Designing a minibinder against an Activator of Hsp90 ATPase homologue from Sinomonas

The target is the Activator of Hsp90 ATPase homologue 1/2-like C-terminal domain-containing protein from Sinomonas.

Target sequence: MEPLFSHGPRSESSQPAHEVPPAHTHRLSVPAPREIAYSAFVGDIHLWWPSNYTGFGSSTHVYVEDGIIGEESEVGDTQAWGRVTAEDPPSSVEFAWTLAWRADAPTRVRVDFQPNPSGTGDGTTVTFVHDGWAPGAEGREQYEKYSDWPAILGRYAAYFGVPAEAVETIK

Starting binder: MKSEEREFKKAIWFQVQKYFKERGIDISKSDDYQKSAKEIYPELYYDFPEFKEIIKELLKKKK

In silico complex, binder last:
Amino acid sequence: MEPLFSHGPRSESSQPAHEVPPAHTHRLSVPAPREIAYSAFVGDIHLWWPSNYTGFGSSTHVYVEDGIIGEESEVGDTQAWGRVTAEDPPSSVEFAWTLAWRADAPTRVRVDFQPNPSGTGDGTTVTFVHDGWAPGAEGREQYEKYSDWPAILGRYAAYFGVPAEAVETIK
Amino acid sequence: MKSEEREFKKAIWFQVQKYFKERGIDISKSDDYQKSAKEIYPELYYDFPEFKEIIKELLKKKK
């Protein structure tokens, strides 16, 4: 006699586990023109990226160069975080992203820089998107793993004197 | 092969971190970074008197 397992809870309601998770989307305004906002994101990333979100800690230099985003220790050890897959300075940059995940399952990070729509400021609206999740359960795990962007982007905001709380999560 | 600009930025960054760490500030950590936008915001960061002297010296060595 075999145990009947067919009555397992269908209450899983084949629910979110079957759907692609949403993007992580964040937005902030910085009081600088796009060229400065863009160069701060890709050229000054070492000045604002928090060391607790790196492999080498506070002794690391984060860089974007030659199509690579990564970090380098003081003694020259490196770790790649991803590759630049598209760029249109000063408007946008896009990465295939592997930091904190296995290298053969990259995700997508895109940052867009647009003049503030209000026309009242000389500022830039920065929109950050992380998506491109793997199929199935792995993609859900990626989505949950990468939930700390507000903390990281809060440092980018602070680079411009903007409160970290101004980083908006778009759901 | 990394560029001269990247090598220069790396050297400056480690000097800057050392300067602030000797004064009890770890600018690479979010807790310390949020103490004062004025101390850490790039324009004010480079206007801080002691830091400006360090940067001036490093920039002379670059060119």

All structures and binding effects here are computed predictions, and none should be taken as a laboratory measurement.

1. What happens if we change the binder's Ser28 to Glu, Lys35 to Leu and Asp47 to Glu? Ser28 hydrogen-bonds to target Ser51, while the other two make no lasting contact. Result: predicted affinity is essentially unchanged, and the starting design remains the baseline. Glu28 still bonds to Ser51 and reaches target Arg155, but binder Ile27 and Lys29 lose their backbone bonds to that arginine, perhaps cancelling any gain.

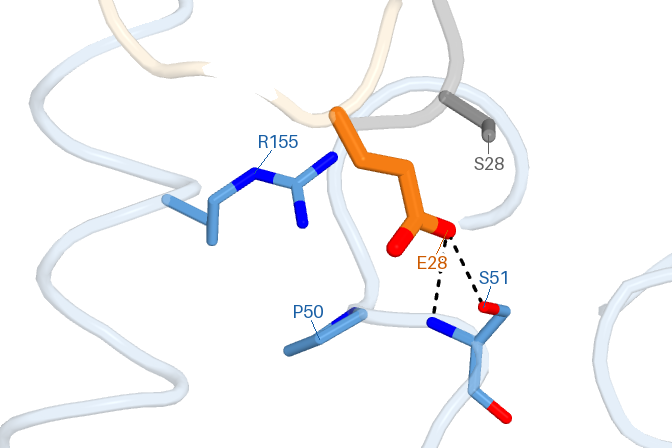
Ser28 to Glu near target Pro50, Ser51 and Arg155, with the old side chain gray, the new one orange and target residues blue. Here and below, any dashes link polar atoms that lie close in one sampled model; only those that persist from model to model count as bonds in the text.

2. How about Lys9 to Tyr, Phe14 to Arg and Pro42 to Met? Lys9 contacts target Gly43 and His46, Phe14 rests on target Ser59, Thr60, Ser73 and Glu74, and Pro42 is off the interface. Result: this design is far less likely to bind, by the model, and is dropped. No reliable binding arrangement emerges, so lost packing at position 14 is only one possible cause.

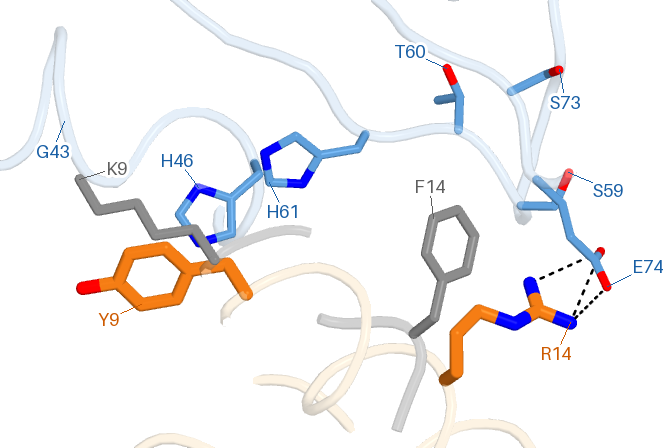
Phe14 to Arg and Lys9 to Tyr, with target Gly43, His46, Ser59, Thr60 and Glu74.

3. What do Gln34 to Met, Tyr41 to Phe and Phe51 to Pro do? Gln34 grazes target Ala164, and the other two binder residues have no steady partner. Result: the replacements are predicted to be tolerated, without displacing the baseline. The binder shifts and Met34 meets target Ala158, while binder Tyr33 leaves target Arg155, in what looks like an even trade.

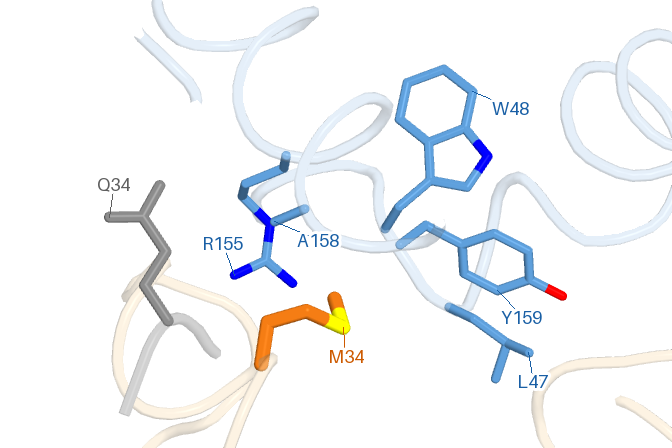
Gln34 to Met beside target Arg155, Ala158 and Tyr159, with the old binder overlaid on the new pose.

4. What if Gln34 to Met comes with Lys35 to Leu and Pro42 to His? Of the original residues, only Gln34 reaches the target, and only faintly. Result: the modelled interface improves greatly, and all three replacements enter the baseline. The binder repositions so that Met34 nestles among target Leu47, Trp48, Arg155, Ala158 and Tyr159. Leu35 lies against Tyr159, and His42 hydrogen-bonds to that tyrosine and target Asp44. Binder Asp31 and Lys38 also join the interface. The second helix probably gains by covering this largely hydrophobic patch. Met34 and Leu35 each appeared earlier without benefit, which points to His42 or the combination.

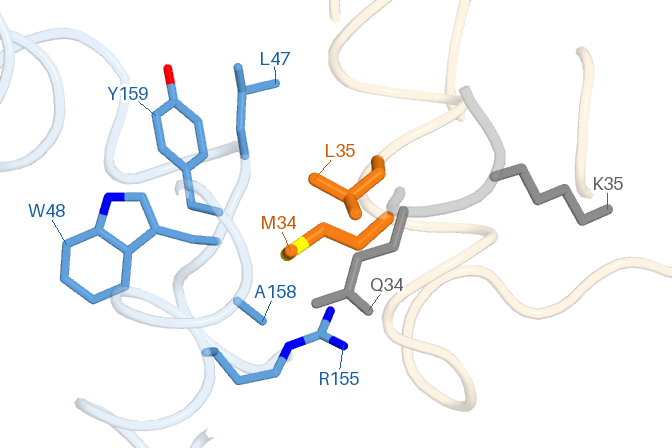
Gln34 to Met and Lys35 to Leu near target Leu47, Trp48 and Tyr159, with the old binder overlaid on the new pose.

5. Does anything change with Lys10 to Arg, Lys38 to Gln and Tyr41 to Phe? Lys10 lies on target His61, forms a salt bridge with Glu72 and bonds to the Ser73 and Glu74 backbone. Lys38 contacts target Leu47 and Tyr159, and Tyr41 covers target His46 and Leu47, hydrogen-bonding to the histidine. Result: predicted binding holds level, and the baseline stays. Arg10 reproduces the lysine's contacts, Gln38 keeps the same partners, and Phe41 preserves the packing, suggesting that the tyrosine hydroxyl is dispensable.

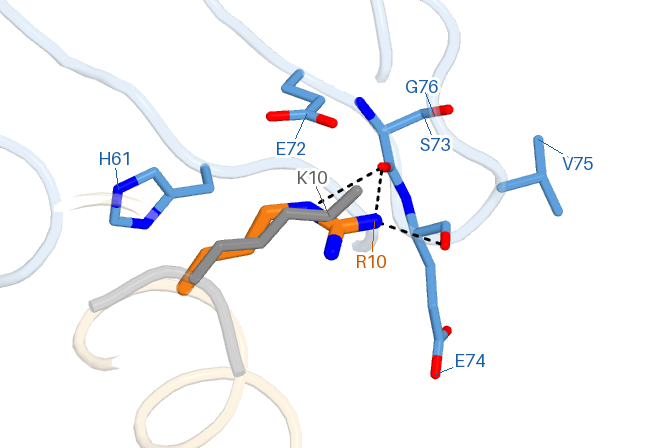
Lys10 to Arg, with target His61, Glu72, Ser73 and Glu74.

6. What follows from Lys2 to Gln, Phe14 to Tyr and Lys18 to Pro? The lysines form salt bridges with target Glu72 and Glu74, respectively, and Phe14 sits between the target's Ser59 and Glu74 segments. Result: a much poorer predicted binder, which is set aside. The model cannot dock it with confidence. Both salt bridges become impossible, and a proline within the first helix may distort it.

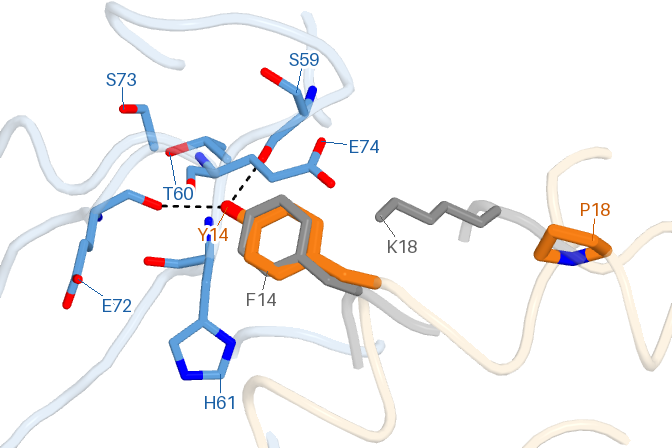
Phe14 to Tyr and Lys18 to Pro, with target Ser59, Thr60 and Glu74.

7. How does the binder respond to Met34 to Leu, Asp47 to Asn and Lys63 to Arg? Only Met34 touches the target, in the patch around Trp48 and Tyr159. Result: little change in affinity is expected, so the baseline stands. Leu34 retains only target Arg155 and Ala158, and the other two stay clear of the interface. The methionine's full reach appears unnecessary.

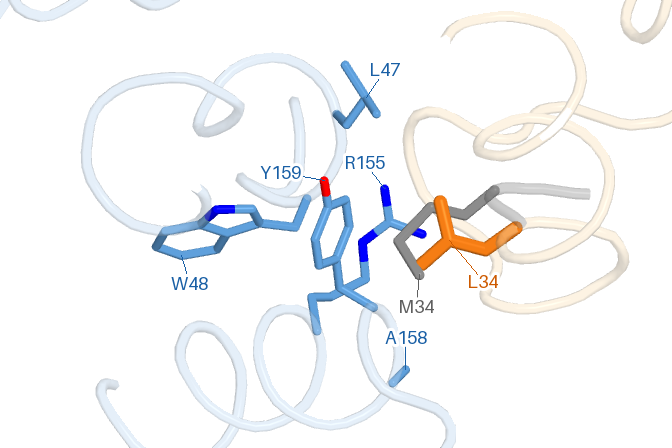
Met34 to Leu among target Leu47, Trp48, Arg155, Ala158 and Tyr159.

8. What about Arg6 to Lys, Gln17 to Arg and His42 to Arg? Arg6 lies on target Tyr63 and Glu65 and pairs with Glu72. Gln17 skims target Ser58 to Thr60, and His42 bonds to target Asp44 and Tyr159. Result: the modelled interface deteriorates sharply, and the design is discarded. Lys6 keeps its salt bridge, but binder Lys2 loses Glu72. Arg17 bonds to the Ser58 backbone, while Arg42 holds Tyr159 without Asp44. Preserving charge at position 6 may not preserve the surrounding network, though the lost Asp44 bond could matter as much.

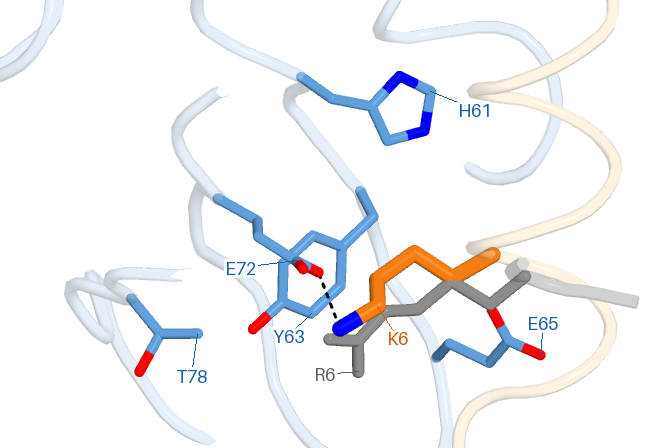
Arg6 to Lys near target Tyr63, Glu65 and Glu72.

9. What is the effect of Lys2 to Ser, Lys10 to Ala and Lys18 to Phe? All three lysines form salt bridges, the first two with target Glu72 and the last with target Glu74. Result: the change is expected to reduce affinity and is not kept. Ser2 touches target Glu65, Ala10 retains only target His61, and Phe18 finds no partner. Removing positive charge opposite an acidic surface is the likely cost.

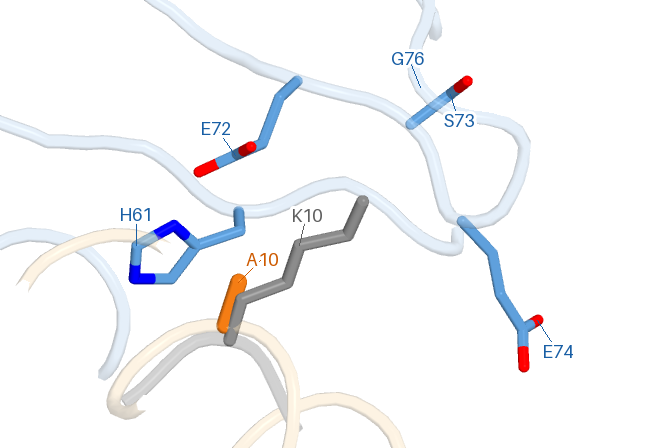
Lys10 to Ala, with target His61, Glu72 and Glu74.

10. Where do Lys10 to Leu, Phe14 to Arg and Lys38 to Ile lead? Lys10 and Phe14 both engage target Ser73 and Glu74, while Lys38 spans target Leu47 and Tyr159. Result: by the model, binding becomes less likely, and the baseline is retained. Leu10, like alanine, keeps only target His61. Arg14 bonds to the target's Ser59 backbone and touches Glu74 but loses Thr60 and Ser73. Ile38 packs as before, without the bond to the Tyr159 backbone. The lost polar contacts and aromatic packing may both contribute.

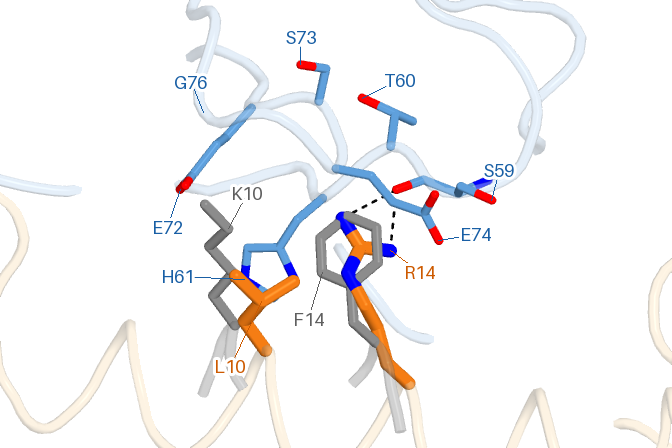
Phe14 to Arg and Lys10 to Leu, with target Ser59, His61, Glu72 and Glu74.

11. How do Lys9 to Asn, Phe14 to Leu and Leu35 to Trp fare? Lys9 bonds to the target's Gly43 backbone, Phe14 covers its patch around Thr60 and Ser73, and Leu35 leans on target Tyr159. Result: the set is predicted to be highly damaging and goes no further. Asn9 loses its bond, and Leu14 keeps only target Ser59 and Glu74. Trp35 moves to target Phe160, and binder Met34 also leaves Tyr159. The fit seems to loosen along both helices.

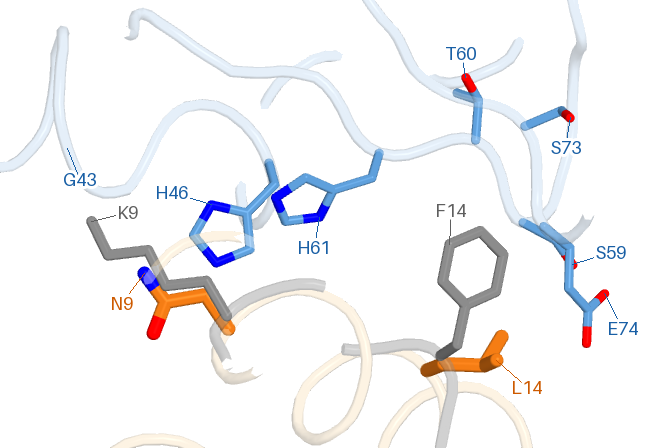
Phe14 to Leu and Lys9 to Asn, with target Gly43, His46, Ser59 and Glu74.

12. What comes of Lys2 to Asn, Gln17 to His and His42 to Asn? Lys2 pairs with target Glu72, Gln17 brushes the target's Ser58 loop, and His42 links target Asp44 and Tyr159. Result: affinity is expected to fall steeply, so the baseline is unchanged. His17 packs and hydrogen-bonds at Ser58, but both asparagines are left with only glancing contacts. As in design 8, a new bond at position 17 apparently cannot offset losses at positions 2 and 42.

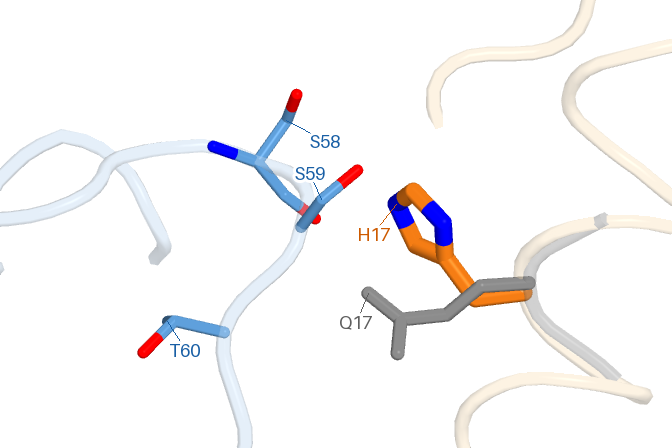
Gln17 to His beside target Ser58, Ser59 and Thr60.

13. What if Arg6 to Lys is combined with Phe14 to Trp and Leu35 to Ile? The original residues pack against target Tyr63, the Ser59 and Glu74 segments, and Tyr159, respectively. Result: this is a far poorer predicted binder and is not adopted. Lys6 again comes with binder Lys2 losing target Glu72. Trp14 hardly reaches Glu74, and Ile35 loses touch with the target. Even chemically similar side chains may have the wrong shape here.

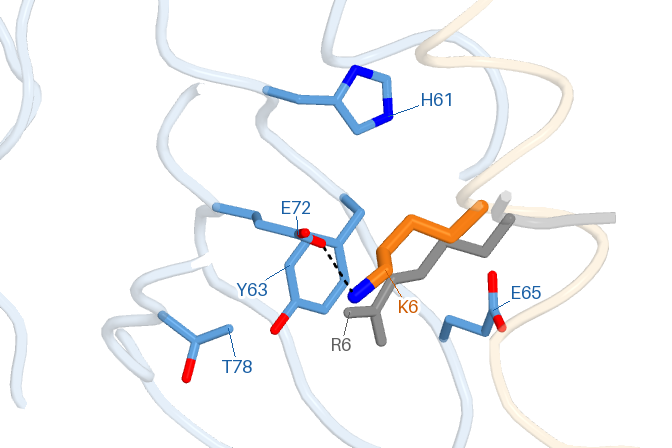
Arg6 to Lys, with target His61, Tyr63, Glu65 and Glu72.

14. What happens with Ser3 to Lys, Lys10 to Tyr and Trp13 to Tyr? Ser3 hydrogen-bonds to target Glu65, and Lys10 pairs with target Glu72. Trp13 lies across target His46, Leu47 and His61 and bonds to the Thr60 backbone. Result: the model makes binding much less likely, and the design is abandoned. With no dependable complex to inspect, the loss cannot be assigned, although all three replacements alter well-connected residues.

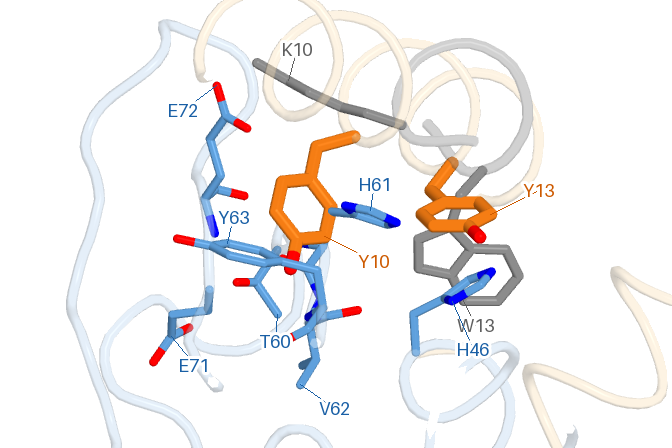
Lys10 to Tyr and Trp13 to Tyr near target His46, His61 and Glu72, with the variant overlaid on the baseline pose.

15. How about Gln17 to Lys, Met34 to Leu and Leu35 to Gln? Gln17 is at the edge of the target's Ser58 loop, while Met34 and Leu35 both touch target Tyr159. Result: these are predicted to be tolerated, with no clear gain, and the baseline holds. Lys17 bonds to the backbone of target Ser58 and Thr60, Leu34 packs as in design 7, and Gln35 bonds to the backbone of target Ala158 and Tyr159. Hydrogen bonds may be making up for reduced hydrophobic packing.

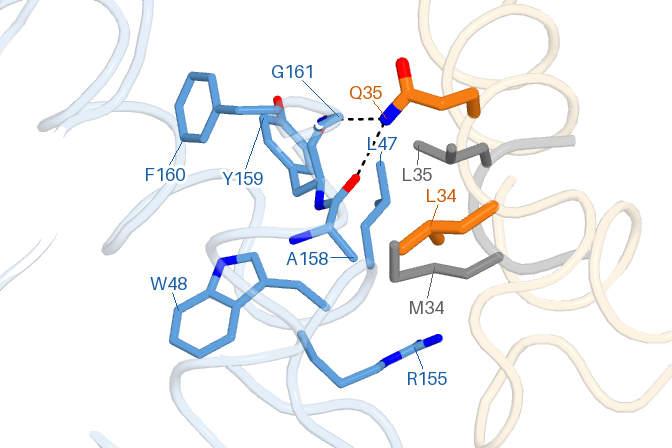
Met34 to Leu and Leu35 to Gln, with target Arg155, Ala158 and Tyr159.

16. What do Met34 to Ser, Lys38 to Trp and Tyr41 to Ser do? Together, the original residues cover target His46, Leu47, Trp48 and Tyr159. Result: severe damage is predicted, and none is carried forward. The model finds no convincing placement. Two small serines probably leave the patch uncovered, and the bulky tryptophan may crowd it.

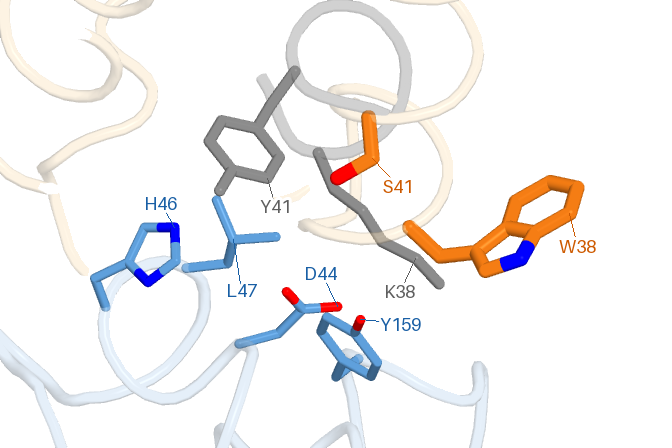
Lys38 to Trp and Tyr41 to Ser near target His46, Leu47 and Tyr159, with the variant overlaid on the baseline pose.

17. What is the effect of Glu4 to Pro, Phe8 to Arg and Ser28 to Glu? The first two have no steady target contact, and Ser28 now only grazes target Ser51 and Arg155. Result: the replacements are expected to enhance affinity, and all three join the baseline. Glu28 packs against target Pro50, Ser51 and Arg155 and hydrogen-bonds to Ser51, although binder Asp31 loses its Arg155 salt bridge and His42 its Tyr159 bond. Glu28 brought no gain in design 1, so it may depend on the shifted pose. Pro4 and Arg8 make no contact but could help indirectly, since proline often suits the start of a helix and arginine adds positive charge.

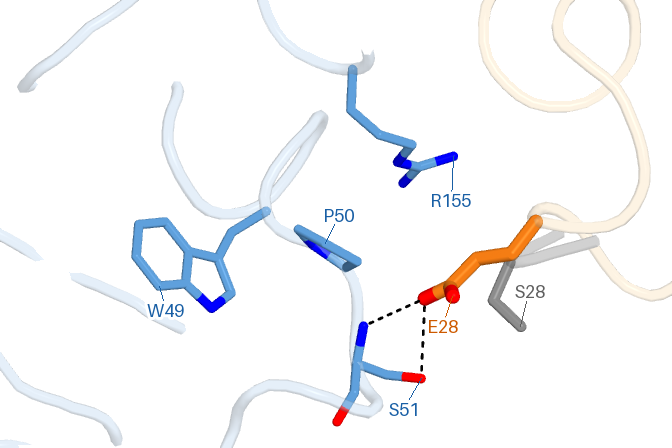
Ser28 to Glu, with target Trp49, Pro50, Ser51 and Arg155.

Design 17 is the best overall, a far better predicted binder than the start, with a confidently modelled interface. It carries Glu4 to Pro, Phe8 to Arg, Ser28 to Glu, Gln34 to Met, Lys35 to Leu and Pro42 to His.

Final binder: MKSPERERKKAIWFQVQKYFKERGIDIEKSDDYMLSAKEIYHELYYDFPEFKEIIKELLKKKK

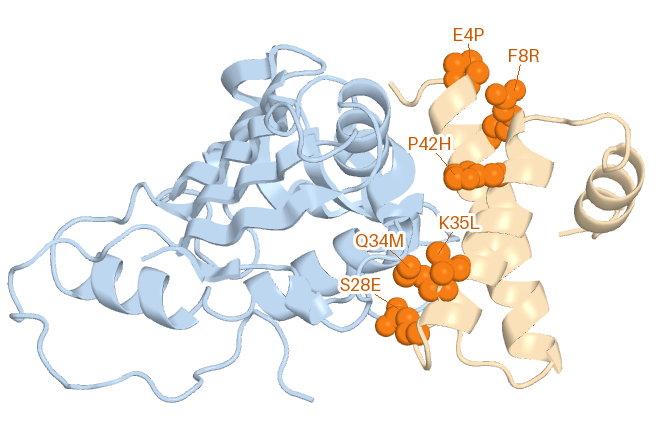
The final complex, with the target pale blue, the binder pale orange and side chains that differ from the start as orange spheres.

So what does this target want? Because replacements came in groups, individual preferences are inferences. On the binder's first helix and the loop before it, the predictions favor positive charge facing target Glu65, Glu72 and Glu74: Lys2, Arg6, Lys18, and lysine or arginine at position 10. They also favor keeping the hydrogen bonds of Ser3 and Lys9 and the aromatic packing of Trp13 and Phe14. Every design that replaces Phe14 fares worse.

On the second helix, the predictions favor covering target Leu47, Ala158 and Tyr159, with methionine or leucine at position 34, leucine or glutamine at 35, lysine or glutamine at 38, and an aromatic ring at 41. His42 bonds to target Asp44, and Glu28 in the connecting loop adds contacts around target Ser51 and Arg155. The models argue against stripping the first helix of positive charge, placing proline well inside it, shrinking positions 34 and 41 to serine, or putting tryptophan at 14, 35 or 38.